The binder covers a long, mostly helical surface of its target, an ANTAR domain-containing protein from Cellulomonas, where nonpolar side chains lie among charged ones. It is a 74-residue minibinder made of two helices and a connecting loop. All structures and changes in binding described here come from computer prediction, not from the lab.

The target sequence is: MGIRGVETWGPTGVAPAMRVLRRDVQRDIGRNAEICATAVVRGEHRWLAGVPDLDPGDHVAAWSSRSGQPSGFQTAVWRRSGDVLVCVSARASALVDWAAAREDLEASAAIVTAMVADQQALVDMSQTVEDLTVALRNRSVIDQAIGVVMAQNRCGSREAFGILRAASQHRNEKLRDVAAGIVQRMSGAPVDPGGFCARPAARPEVSGRP

The starting binder is: MLEEFEKIGKEFEEIPAKLAEIRKRIAKNIKENGSMKELKEIAKSHEETVEKFNKANQKFKDALEEYEEIYGNR

Each mutant is made from the best design so far, called the parent sequence, and compared with it. All mutations are in the binder.

What is the predicted effect of Glu6Phe+Ile8Met on binding? Neutral. Both positions lie in the first helix and make no lasting contact with the target before or after, so the new nonpolar side chains seem to have nothing to grip.

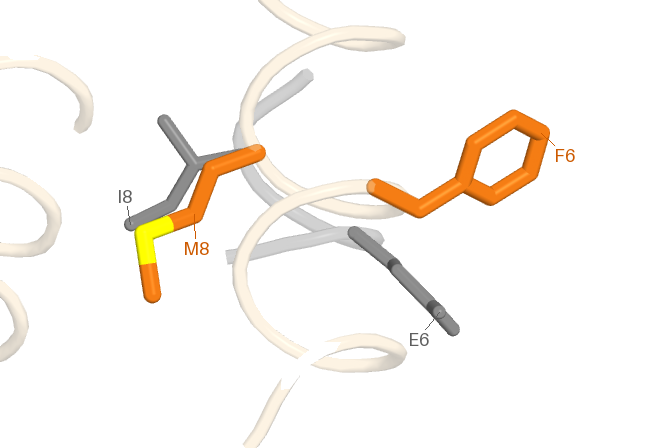
Glu6Phe+Ile8Met, with old side chains gray and new ones orange; target residues, blue in these close-ups, are too distant to appear here. These views use one predicted model apiece and draw its polar contacts as dashes; some don't hold up in repeat predictions, and the text doesn't count them.

Could Ile30Tyr+Phe53Gly weaken the interaction? Yes, it is predicted to. In the parent sequence, Ile30 in the first helix rests against target Pro16, Ala17 and Val20, and Phe53 in the second covers target Ala121, Asp124 and Met125. Tyrosine may be too bulky, while glycine removes a ring and tends to destabilize helices. The mutant cannot be placed reliably on the target, and either mutation could be responsible.

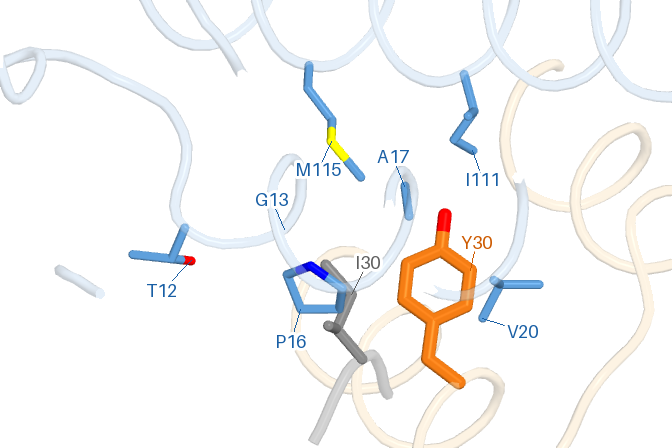
Ile30Tyr near target Pro16, Ala17, Val20 and Ile111.

Is Arg23Lys+Tyr67Thr bad news for binding? Yes, very bad news in the prediction. Binder Arg23, in the first helix, forms a salt bridge with target Asp118, while Tyr67, in the second, lies against target Arg139 and hydrogen-bonds to its backbone. Lysine keeps the charge but offers fewer hydrogen bonds, and threonine lacks tyrosine's reach. These explanations are tentative, since the mutant's position on the target is uncertain.

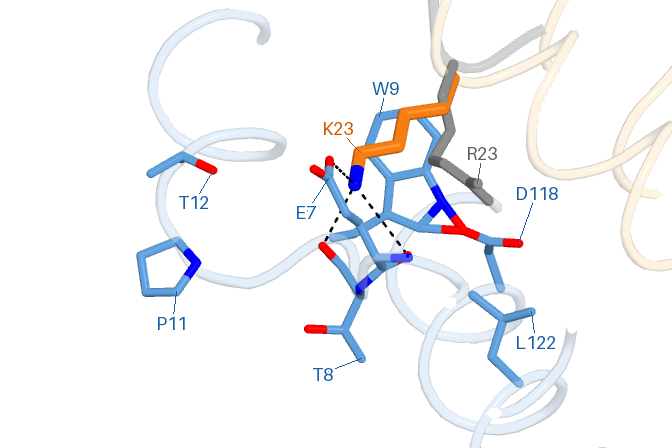
Arg23Lys near target Trp9, Asp118 and Leu122.

Does Leu19Phe+Ser35Thr hurt binding? Yes, it is expected to. Leu19 in the first helix only grazes target Asp118, and Ser35 in the loop brushes target Val20, Arg23 and Asp24. Larger side chains might crowd these spots, but the mutant yields no dependable model of the complex to confirm that.

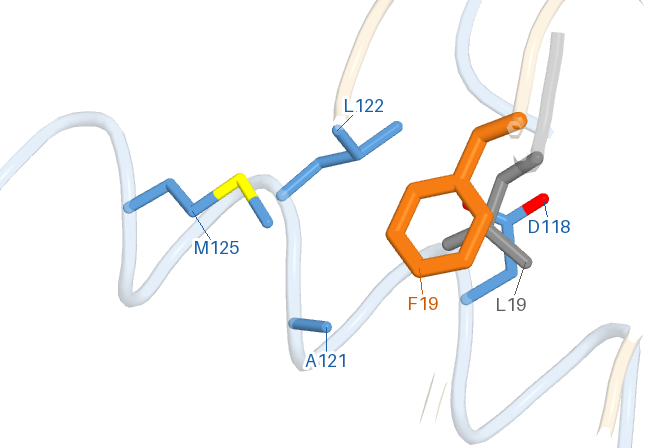
Leu19Phe near target Asp118, Ala121, Leu122 and Met125.

How is Asn73Lys+Arg74Gln predicted to affect binding? Hardly at all. In the binder's tail, position 73 gives up its contact with target Lys174. Position 74, formerly just skimming target Gln169, now meets Lys174 and hydrogen-bonds to target Ser168 and the Glu173 backbone. The new contacts bring no net gain, so the parent sequence stays.

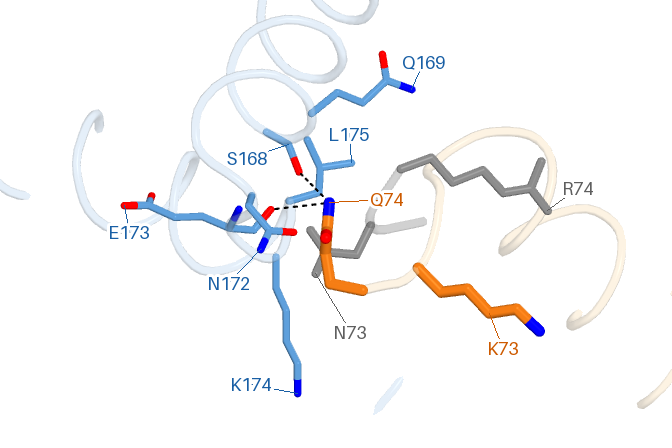
Asn73Lys+Arg74Gln near target Ser168, Gln169, Glu173 and Lys174.

Could His46Leu weaken the interaction? Unlikely; it is predicted to strengthen it greatly. His46, in the second helix, lies against target Ala114 and Asp118, hydrogen-bonding to the former's backbone and to the latter. Leucine gives up those bonds but still touches both residues and adds target Met115. Nearby, binder Arg23 gains target Leu122 and binder Leu39 gains target Val20, although Ile26 loses target Ile111 and Tyr67 loses its hydrogen bond. A nonpolar side chain of this size probably suits the site better than a polar ring, which is costly to strip of water. This mutant becomes the parent sequence.

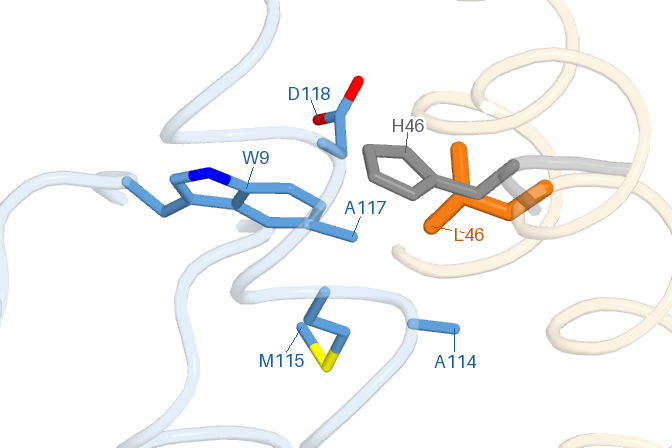
His46Leu near target Ala114, Met115 and Asp118.

Would Ala43Val be bad news for binding? No, the prediction is neither good nor bad. This second-helix position leans on target Ile111 with either side chain. Valine apparently fits but finds no additional partner, and a few contacts elsewhere drop away.

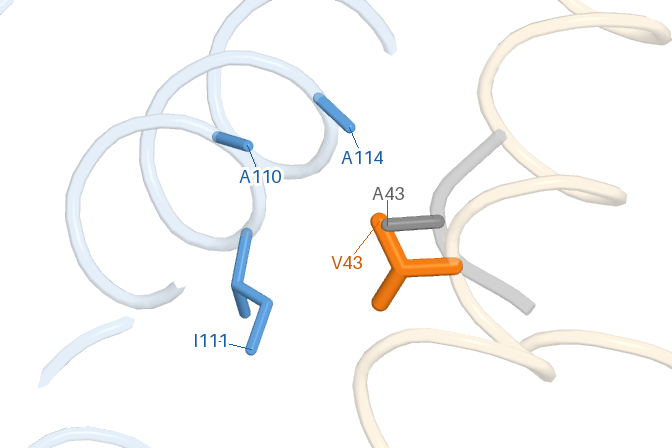
Ala43Val near target Ala110, Ile111 and Ala114.

Does Tyr67Leu hurt binding? No, predicted binding is essentially unchanged. In this parent sequence, Tyr67 only brushes target Ala135, Asn138, Arg139 and Ile142, and leucine keeps a faint contact with Ala135. The ring seems dispensable in this background.

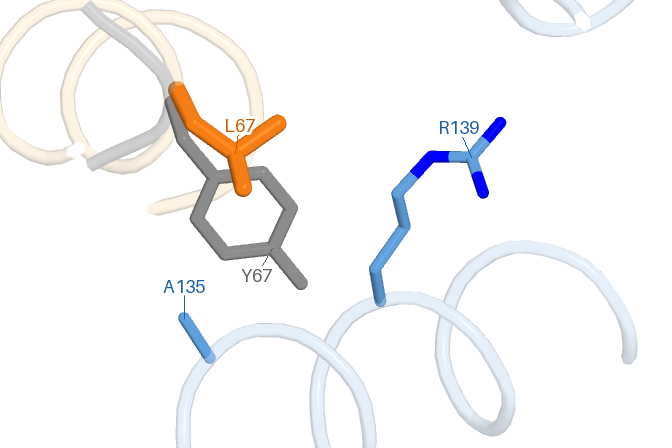
Tyr67Leu near target Ala135 and Arg139.

What is the predicted effect of Leu19Arg+Val50Ile? Strongly negative. Where Leu19 grazed target Asp118, arginine makes a salt bridge with it, bonds to its backbone and reaches target Leu122. Position 50, in the second helix, touches target Ala117 and Asp118 as either valine or isoleucine. The contacts do not readily explain the drop. Binder Arg23 loses Leu122, so the two arginines may compete, but the bulkier isoleucine could also be at fault.

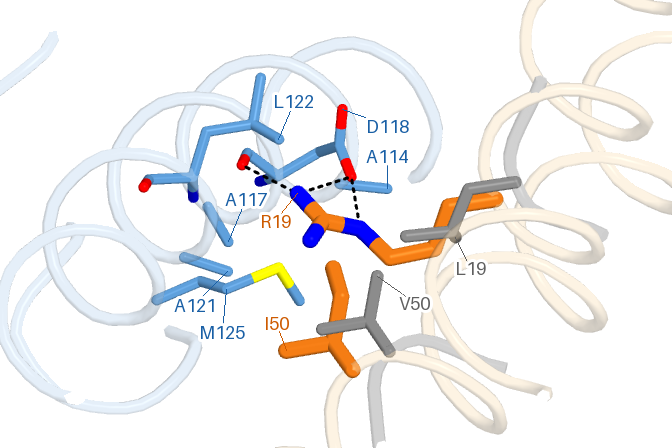
Leu19Arg+Val50Ile near target Ala117, Asp118 and Leu122.

Could Phe5Leu weaken the interaction? Unlikely; predicted binding should stay similar. Phe5, early in the first helix, rests on target Leu132 and Ala135. Leucine holds neither and the binder shifts somewhat, which suggests that these contacts contribute little.

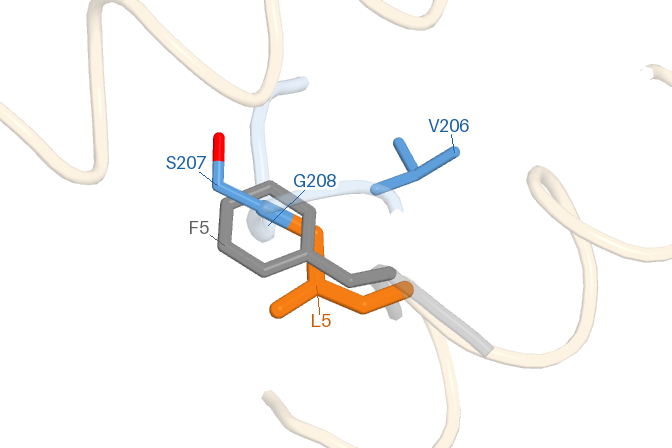
Phe5Leu near target Val206, Ser207 and Gly208.

Might Arg23Pro+Ile70Val be bad news for binding? Yes, it is predicted to be very bad. Binder Arg23 contacts target Trp9, Thr12 and Leu122 and pairs with Asp118, whereas proline only skims Asp118 and is liable to distort the helix. Near the end of the second helix, valine loses Ile70's faint contacts with target Phe161 and Arg165. The proline is the likelier cause, though it is not tested alone.

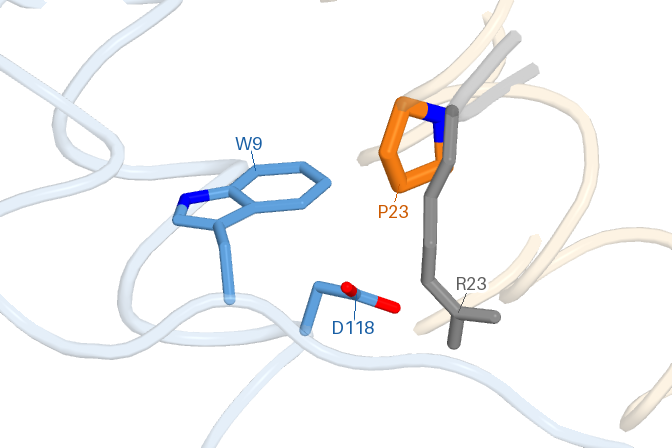
Arg23Pro near target Trp9 and Asp118.

Does Ala27Asp hurt binding? No, computed binding is about the same. Ala27 in the first helix just reaches target Thr12, while aspartate has no persistent partner, so its charge probably stays in water. Binder Leu46 also loses target Met115, suggesting that this particular contact is not essential.

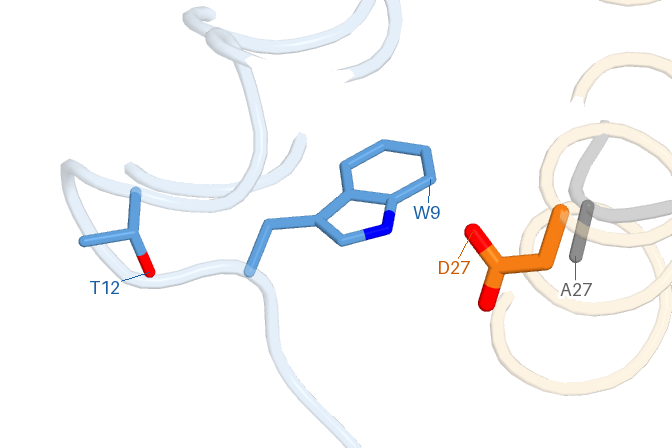
Ala27Asp near target Trp9 and Thr12.

What is the predicted effect of Tyr71Met? Neutral. At the end of the second helix, both side chains lie against target Ile142, Phe161 and Leu175. Flexible methionine seems to serve this nonpolar patch as well as the ring does.

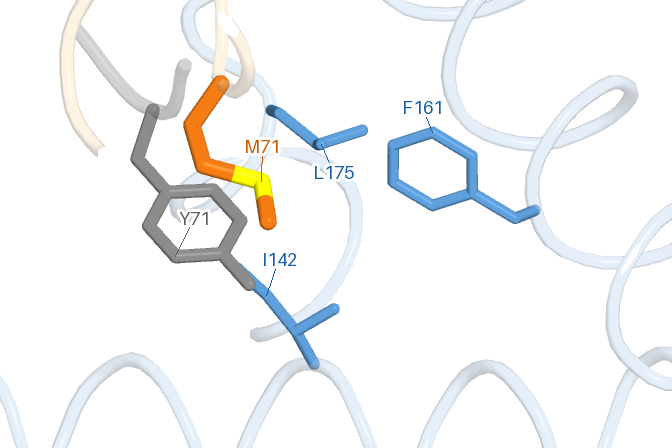
Tyr71Met near target Ile142, Phe161 and Leu175.

Could Lys37Glu+Leu46Phe weaken the interaction? Yes, it is predicted to weaken it severely. Position 37, early in the second helix, stays clear of the target with either charge. Leu46 sits against target Ala114, Met115 and Asp118, but the mutant docks differently, with Phe46 on target Leu122, Met125 and Ser126. The ring may be too large for the original site, although the charge reversal could also matter, since target Glu103 and Asp104 are nearby.

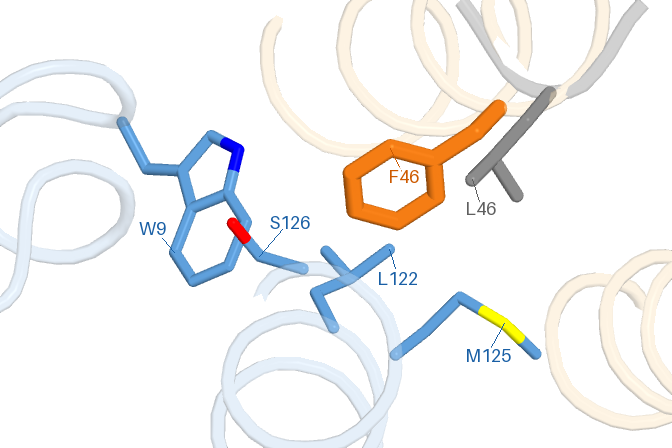
Leu46Phe near target Leu122, Met125 and Ser126.

Is Gly34Gln bad news for binding? No, it is predicted to make little difference. In the loop, Gly34 makes a backbone hydrogen bond with target Arg23, while glutamine only brushes that residue and target Val20. Binder Lys37 gains contact with target Glu103 and Asp104, perhaps offsetting this and other losses.

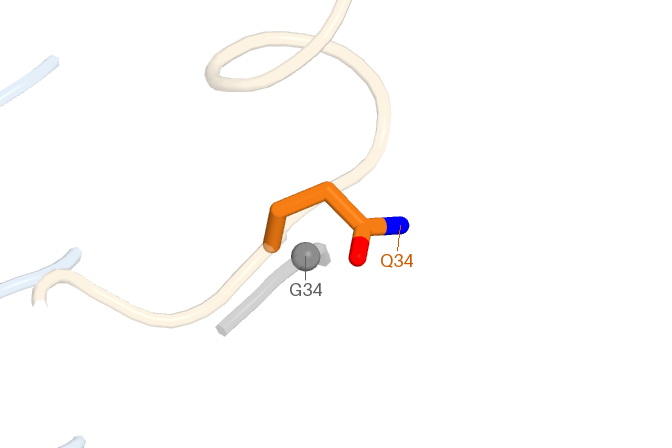
Gly34Gln, with no target residue near enough to be drawn.

Does Met36Leu+Lys40Leu hurt binding? No, it is predicted to help. Both positions lie early in the second helix. Like methionine, Leu36 contacts target Asp24, Asp104, Ala107 and Ile111, but it trades target Leu21 and Ser108 for Val20. Lys40 touches target Ala107, and leucine adds Ile111. The two leucines plausibly cover this nonpolar patch more snugly, with one less charge beside it, though their contributions cannot be separated. This mutant becomes the parent sequence.

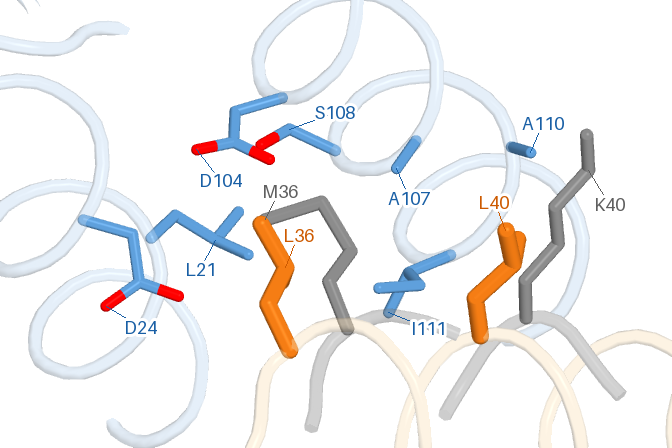
Met36Leu+Lys40Leu near target Asp24, Asp104, Ala107 and Ile111.

The best design overall carries His46Leu+Met36Leu+Lys40Leu. It is predicted to bind far better than the starting binder, and its interface is modelled with confidence.

Its sequence is: MLEEFEKIGKEFEEIPAKLAEIRKRIAKNIKENGSLKELLEIAKSLEETVEKFNKANQKFKDALEEYEEIYGNR

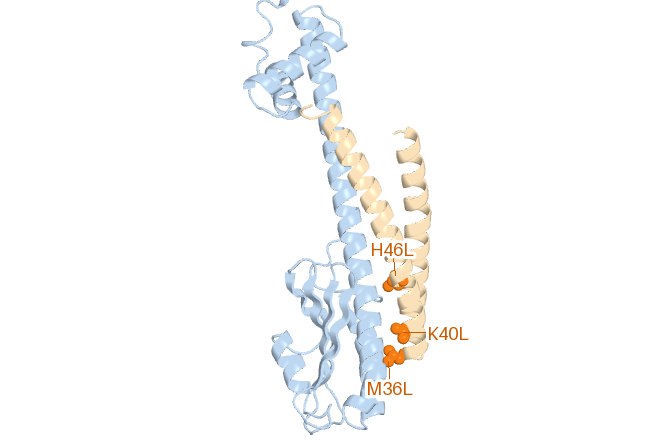
The final complex, with the target pale blue, the binder pale orange and the side chains that differ from the start as orange spheres.

What does this target want from a binder? The predictions favor medium-sized aliphatic side chains along the second helix: above all leucine at 46, against target Ala114 and Asp118, and then leucines at 36 and 40, around target Ala107 and Ile111. They also favor keeping binder Arg23 paired with target Asp118, Ile30 against target Pro16, Ala17 and Val20, and Phe53 over target Ala121 and Met125, though the evidence for these comes only from double mutants. Binder Glu47 pairs with target Arg79 and Asn57 bonds to target Thr128 in both the starting and final models, but neither is tested.

The binder's ends and positions 27, 34 and 43 tolerate the substitutions tried without a predicted gain. The predictions argue for avoiding larger side chains at 19, 30, 35, 46 and 50, and glycine or proline at helical contact positions, although each of these is seen only alongside another mutation. An extra salt bridge or hydrogen bond does not by itself improve predicted binding, and the largest gain comes from exchanging hydrogen bonds for nonpolar contact.